# Mutational analysis of a minibinder against a DUF3805 protein

The target was a DUF3805 domain-containing protein from Bacillota.

Target sequence: MKTYKLPCDWQISIPDNWQGEYDKDDGQCVFYPDNSDLTIRITPFHAERDGVPAPIEVMENAYIRTIPMSAKLRDAHLLNPDGFTVRMYEGTLLEEGKRVYVIYIGYYSAGELLSINVYGTNKTECEQALNIIKTVKMRCFENEKGDRGETI

Starting minibinder: EEIEVEAEEEDDDDDDEKGKIKAFVYRDKERNIIRLKIKTPSLTLIFEYPYDPDDIENVLENFAKRFALFFGFLLDDVIRLLFKLAEKLKELLS

Folding the sequences together gives this model.
Amino acid sequence: MKTYKLPCDWQISIPDNWQGEYDKDDGQCVFYPDNSDLTIRITPFHAERDGVPAPIEVMENAYIRTIPMSAKLRDAHLLNPDGFTVRMYEGTLLEEGKRVYVIYIGYYSAGELLSINVYGTNKTECEQALNIIKTVKMRCFENEKGDRGETI
Amino acid sequence: EEIEVEAEEEDDDDDDEKGKIKAFVYRDKERNIIRLKIKTPSLTLIFEYPYDPDDIENVLENFAKRFALFFGFLLDDVIRLLFKLAEKLKELLS
Repeated sequence: MKTYKLPCDWQISIPDNWQGEYDKDDGQCVFYPDNSDLTIRITPFHAERDGVPAPIEVMENAYIRTIPMSAKLRDAHLLNPDGFTVRMYEGTLLEEGKRVYVIYIGYYSAGELLSINVYGTNKTECEQALNIIKTVKMRCFENEKGDRGETI
Repeated sequence: EEIEVEAEEEDDDDDDEKGKIKAFVYRDKERNIIRLKIKTPSLTLIFEYPYDPDDIENVLENFAKRFALFFGFLLDDVIRLLFKLAEKLKELLS
């Protein structure tokens, strides 16, 4: 497992044989294994209102706005980051005639939102990727540099 | 060194509920990142990304898409603001 430092003081641990980079065209961190179409895409936000962290409802609504109407809410008990609310939706897309599974995950609190999407054509691999998502946490007082998903 | 650049885009309504949007850019040379702060009447959003002067318009356009998607602003207004910001950045950082 290799730990990546994400923007807005988040971090995630990724298997050593995965690649991590910052996708400038989409404005997000991307992680993927060498031999699968499984992909994890991560977008953090920080928001303030009147100089203090924005109310948690603002961050929740921002996350929910991104969820397709066809996606279904699912139990997120197993994604258990201290100090954050977590929600999870699942759905499918059609890309070039192939069914693609998508898991939409949001971690949020006052002023903080981490939006995570898991994509893949193999549902079992998408489900197993949740074991990687479980490693997500926010760093406090962390000043050490590491991979942020934008390194090759 | 941080370089502060301000750009603003105003809603053309006279309604007080529709305020103007301002953008501020700070360059952190030690970390080689750009921090973009977008101030609206209701929220201030902060986004960090690796500095790349050859890609700054592309990065800002894609941030505009993320901003509009998550927070419900009209994409055209955000894009105009960010292109004004990109022009100012190119003048100050070149």

All structures and binding outcomes described here were computed rather than measured.

## The pairing strand and its surroundings

The first round introduced I46V/F71L. Binder I46, in the fourth strand, had formed a backbone hydrogen bond with target H46 and packed against it, while F71, in the first helix, had contacted target F45 and A62. Predicted binding was greatly reduced. No reliable bound arrangement emerged, and the effects of the two mutations could not be separated.

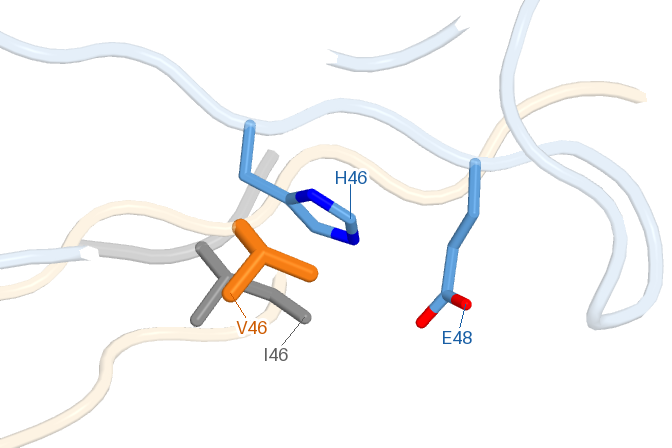
Binder mutation I46V beside target H46 and E48, with the old side chain gray, the new one orange and target residues blue. Only one of the repeated predictions is pictured each time, with dashes for its possible hydrogen bonds; the text follows the consensus of the predictions, so the two can differ.

Round 2 applied E30R/F71L to the starting design, whose loop residue E30 had only grazed target K145. The pair was predicted to impair binding, and the binder again could not be placed reliably. The recurrence of F71L suggested a role for that aromatic ring, although the mutation was never tested alone.

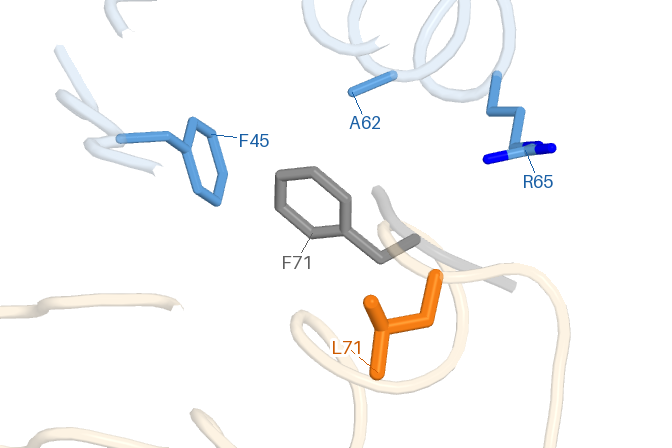
Binder mutation F71L with target F45, A62 and R65.

In round 3, E48V replaced a binder glutamate that lay at the edge of contact with target P7 and C8. The calculation disfavored it. The bound geometry became uncertain, a result that such faint original contacts did not explain.

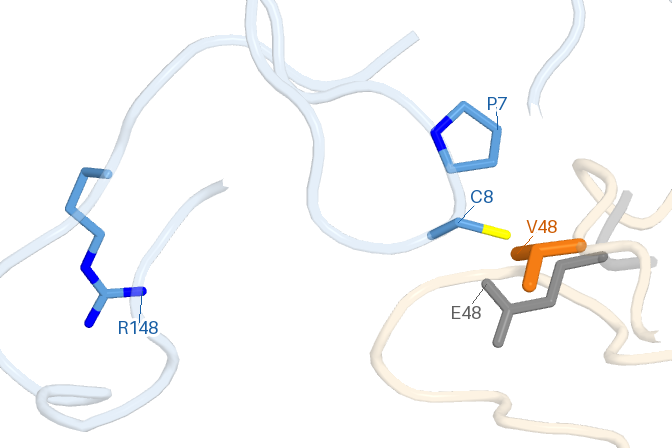
Binder mutation E48V with target P7, C8 and R148.

Round 4 tested S42W/L43E. Binder S42 had hydrogen-bonded through its backbone to target R49, and L43 had rested against target V58. The variant was expected to be a weaker binder and yielded no dependable complex. Placing a charge beside valine may have been costly, but the bulky tryptophan could also have contributed.

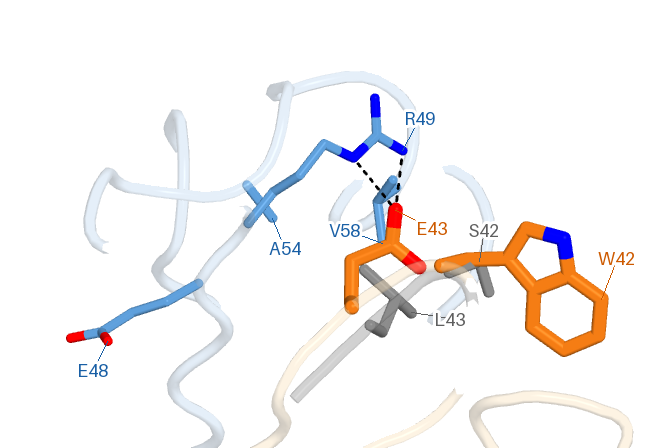
Binder mutations S42W/L43E with target E48, R49, A54 and V58.

E48D, in round 5, shortened the binder glutamate near target P7 and C8. Predicted binding was essentially unchanged, and the mutation was not kept. Aspartate brushed the same residues, and the contrast with valine suggested that acidity or polarity mattered more here than length.

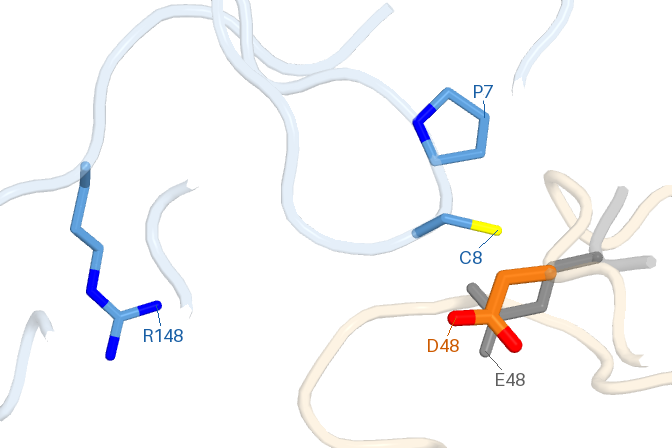
Binder mutation E48D with target P7, C8 and R148.

Round 6 changed only the binder leucine that met target V58, through L43S. The modelled interaction became much weaker, with no well-defined binding mode. As with glutamate earlier, a polar side chain was probably a poor partner for this nonpolar spot on the target helix. The starting design remained the current lead.

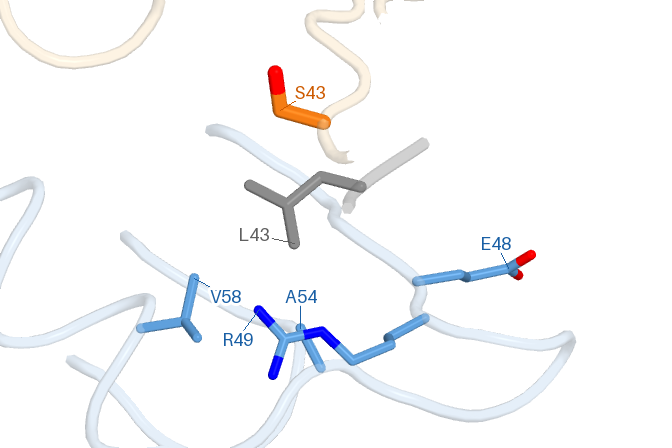
Binder mutation L43S, superimposed on the earlier design's pose, with target E48, R49, A54 and V58.

## The binder helix and the surface around target F45

Round 7 introduced N62A/F70L. Binder N62 had packed against target D25 and hydrogen-bonded to its backbone. Binder F70 had touched target F45, A62, T66, L113 and S115, with a backbone hydrogen bond to R65. Predicted binding stayed about the same, and the pair was not retained. The new alanine met target D26, while leucine reached only target F45, A62 and T66. Binder E48 gained contact with target C8, and binder F71 lost target F45. Gains and losses may have cancelled.

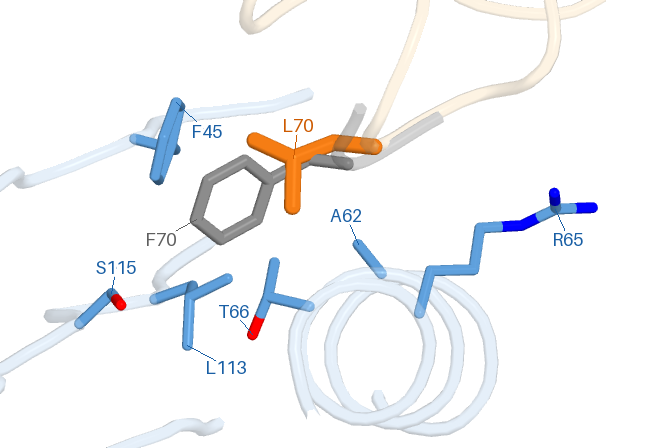
Binder mutation F70L with target F45, A62, R65, T66, L113 and S115.

In round 8, L45V/F63H altered binder L45, a strand residue lying against target A47, and F63, a helix residue with no consistent target contact. The pair was predicted to improve binding, and the variant became the current lead. Valine packed against target F45, while histidine both touched and hydrogen-bonded to target Y22. Binder F47, E48 and F70 also gained contacts with target F45, C8 and T43, respectively. Histidine offered ring nitrogens that phenylalanine lacked, and the shorter valine may have let the strand settle closer, but neither could be credited alone.

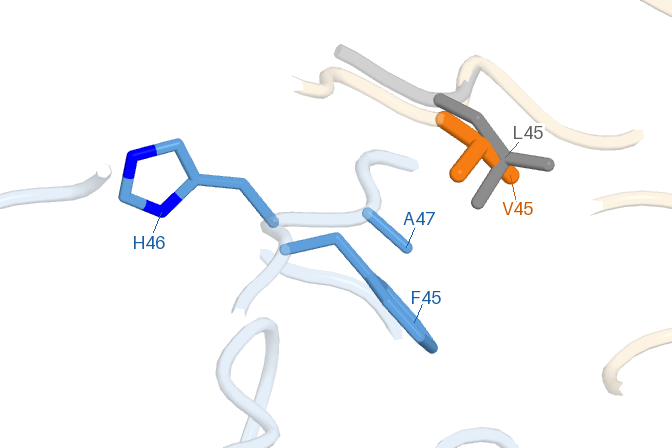
Binder mutation L45V with target F45, H46 and A47.

Round 9 added R66N/F71Y to this new lead. Binder R66 had hydrogen-bonded to the backbone of target D26 and touched Q28, while binder F71 had lain against target F45 and A62. The calculation strongly disfavored the pair. Asparagine preserved the hydrogen bond but not the packing, and tyrosine kept only target A62. Binder V45, I46 and F70 lost contacts as well. A shorter reach at position 66, or a hydroxyl in nonpolar surroundings at 71, may have unsettled the wider interface.

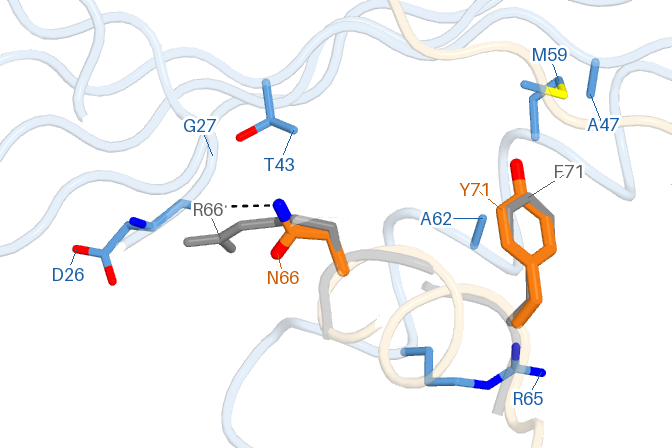
Binder mutations R66N/F71Y with target D26, G27, T43, A47, M59, A62 and R65.

N58K/F70M followed in round 10. Binder N58 had hydrogen-bonded to target D25, and binder F70 had covered the patch around target F45. Predicted binding was reduced. Lysine formed a salt bridge with target D25, but methionine missed target T43, L113 and S115, and binder V45, I46 and H63 lost some packing. The new charge pair apparently did not compensate, perhaps because water competes well for surface charges.

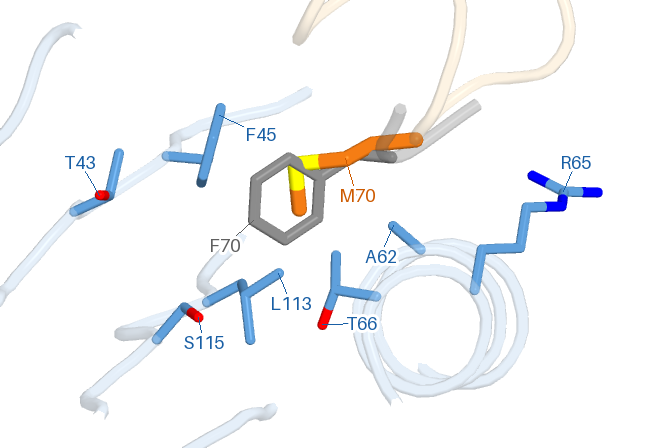
Binder mutation F70M with target T43, F45, A62, R65, T66, L113 and S115.

Round 11 examined N62A alone. In the current lead, this asparagine had hydrogen-bonded to the backbone of target K24 and D25 and leaned on D25. The modelled interaction became stronger, and the mutation was carried forward alongside L45V/F63H. Alanine packed against target D25 and D26, and binder H63 now reached target G27. A small, helix-favoring residue probably let the target loop fit more closely, outweighing the lost hydrogen bonds.

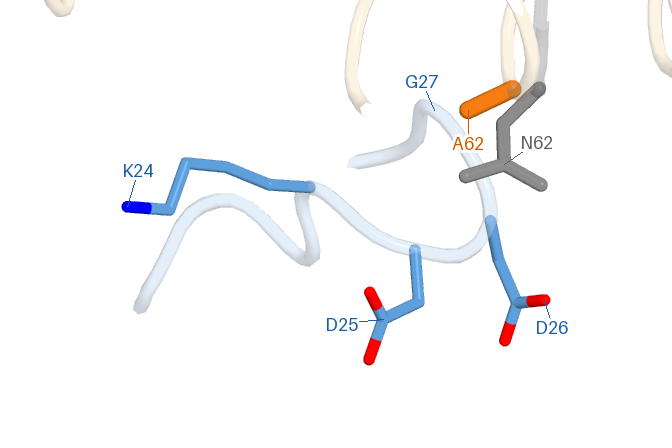
Binder mutation N62A with target K24, D25, D26 and G27.

Round 12 tested L43I/F70S. Binder L43 had contacted target A47 and V58, while binder F70 still spanned the patch around target F45. Predicted binding was about level with the current lead, which was kept. Isoleucine retained only target A47, serine retained only target A62 and the backbone bond to R65, and binder A62 lost target D25. The contacts did not explain this tolerance, but the ring at position 70 seemed less essential than its broad footprint implied.

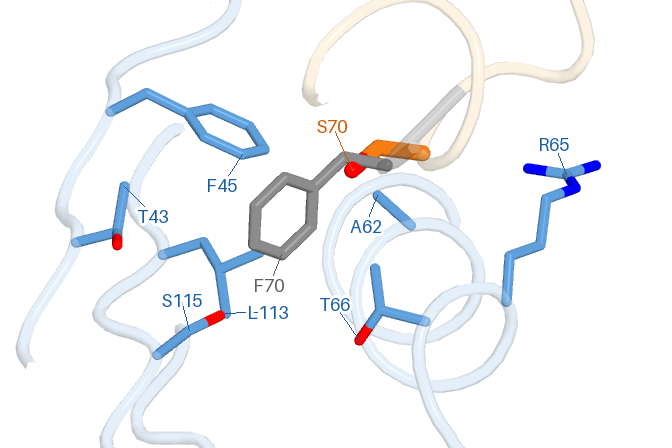
Binder mutation F70S with target T43, F45, A62, R65, T66, L113 and S115.

## Strand side chains and the target's acidic loop

In round 13, I46T replaced the binder isoleucine that paired with the backbone of target H46 and packed against target H46 and E48. The calculation showed no clear preference, so isoleucine stayed. Threonine preserved both interactions with target H46 and lost only target E48. Its branched shape, well suited to strands, probably sufficed beside these polar neighbours.

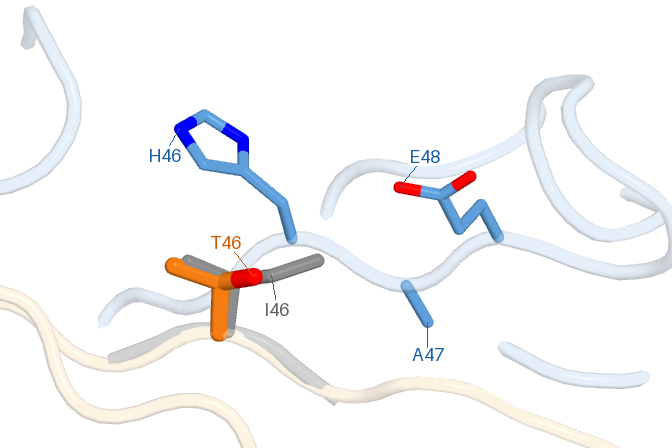
Binder mutation I46T with target H46, A47 and E48.

Round 14 introduced E48K/A62S. Binder E48 had touched target C8 and hydrogen-bonded to its backbone, and binder A62 had sat against target D25 and D26. The variant was expected to be a weaker binder. Lysine only skimmed target P7 and C8, whereas serine kept the loop contacts and added a hydrogen bond to the backbone of target K24. Binder V45, I46 and H63 lost some packing. The result fitted a preference for an acid at position 48, although serine may have shared the cost.

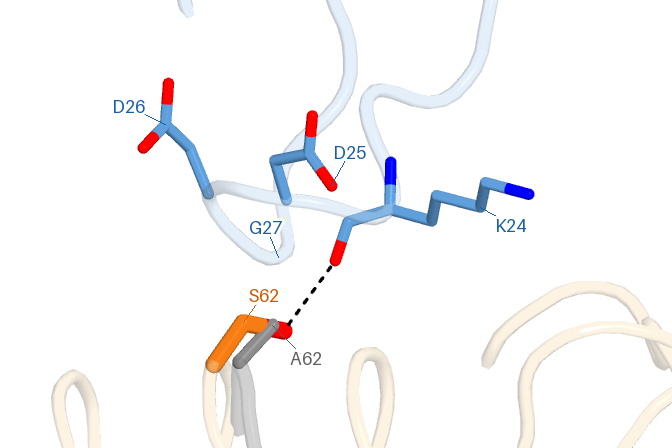
Binder mutation A62S with target K24, D25, D26 and G27.

I46R/Y49V, in round 15, changed binder I46, alongside target H46 and E48, and binder Y49, which had packed against target Y22. Predicted binding fell sharply. Arginine held on to target H46 alone, valine scarcely reached target Y22, and binder V45, E48 and A62 lost contacts. Because arginine kept the same contacts as the tolerated threonine, the loss of aromatic packing was a plausible cause, though the added charge and length could not be excluded.

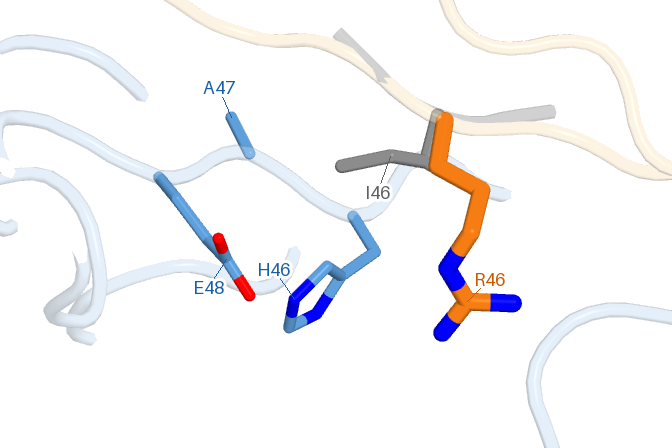
Binder mutation I46R with target H46, A47 and E48.

Round 16 made the single mutation V45T, where the binder valine had rested on target F45. It was predicted to impair binding severely. Threonine left that ring and only grazed target H46 and A47, while binder H63 lost target G27. Since threonine resembles valine in shape, the penalty probably came from exchanging a methyl group for a hydroxyl at a hydrophobic site.

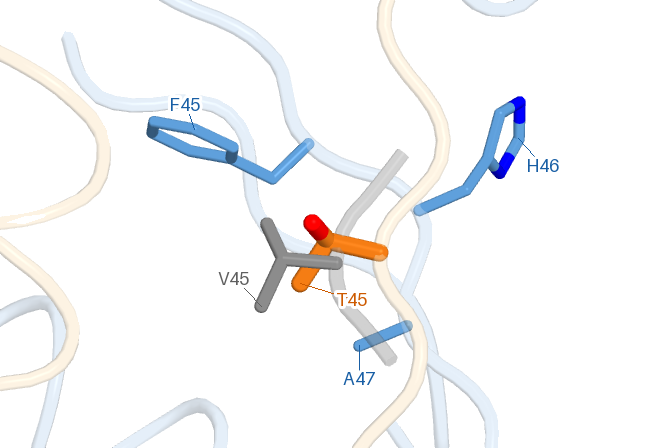
Binder mutation V45T with target F45, H46 and A47.

Round 17 tested T44D/R66F. Binder T44 had paired with the backbone of target E48, while binder R66 had hydrogen-bonded to the backbone of target D26 and touched G27 and T43. The modelled interaction became far weaker. Aspartate kept the pairing but brought a like charge close to target E48. Phenylalanine contacted target D26, G27, Q28 and T43 without the hydrogen bond, and binder A62 and H63 lost packing. Charge repulsion and removal of a cation beside the acidic loop were both plausible causes.

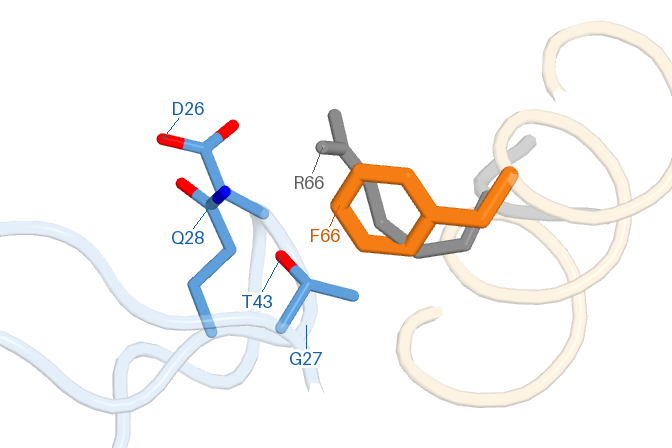
Binder mutation R66F with target D26, G27, Q28 and T43.

## The interface as a whole

The best design, reached in round 11, carried L45V/N62A/F63H and was predicted to bind much better than the starting minibinder.

Final sequence: EEIEVEAEEEDDDDDDEKGKIKAFVYRDKERNIIRLKIKTPSLTVIFEYPYDPDDIENVLEAHAKRFALFFGFLLDDVIRLLFKLAEKLKELLS

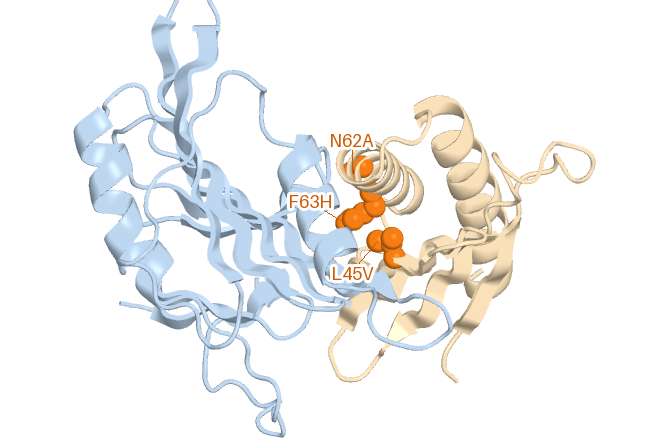
The final complex, with the target pale blue, the binder pale orange and side chains that differ from the start as orange spheres.

The predictions favored a binder strand whose positions 44 and 46 paired with the backbone of target E48 and H46, supported by aliphatic side chains at binder positions 43 and 45, an acid at 48 and probably an aromatic ring at 49. Along the binder helix, they favored alanine at 62 against the target's acidic loop. Evidence from paired mutations also supported histidine at 63 facing target Y22, arginine at 66 reaching target D26, and phenylalanine at 71 against target F45. Binder position 46 tolerated threonine, and 70 accepted smaller residues in some combinations.

The calculations most clearly disfavored polar residues at binder positions 43 and 45, and valine at 48. Less certainly, they argued against an acid at 44 and against replacing binder Y49, R66 or F71.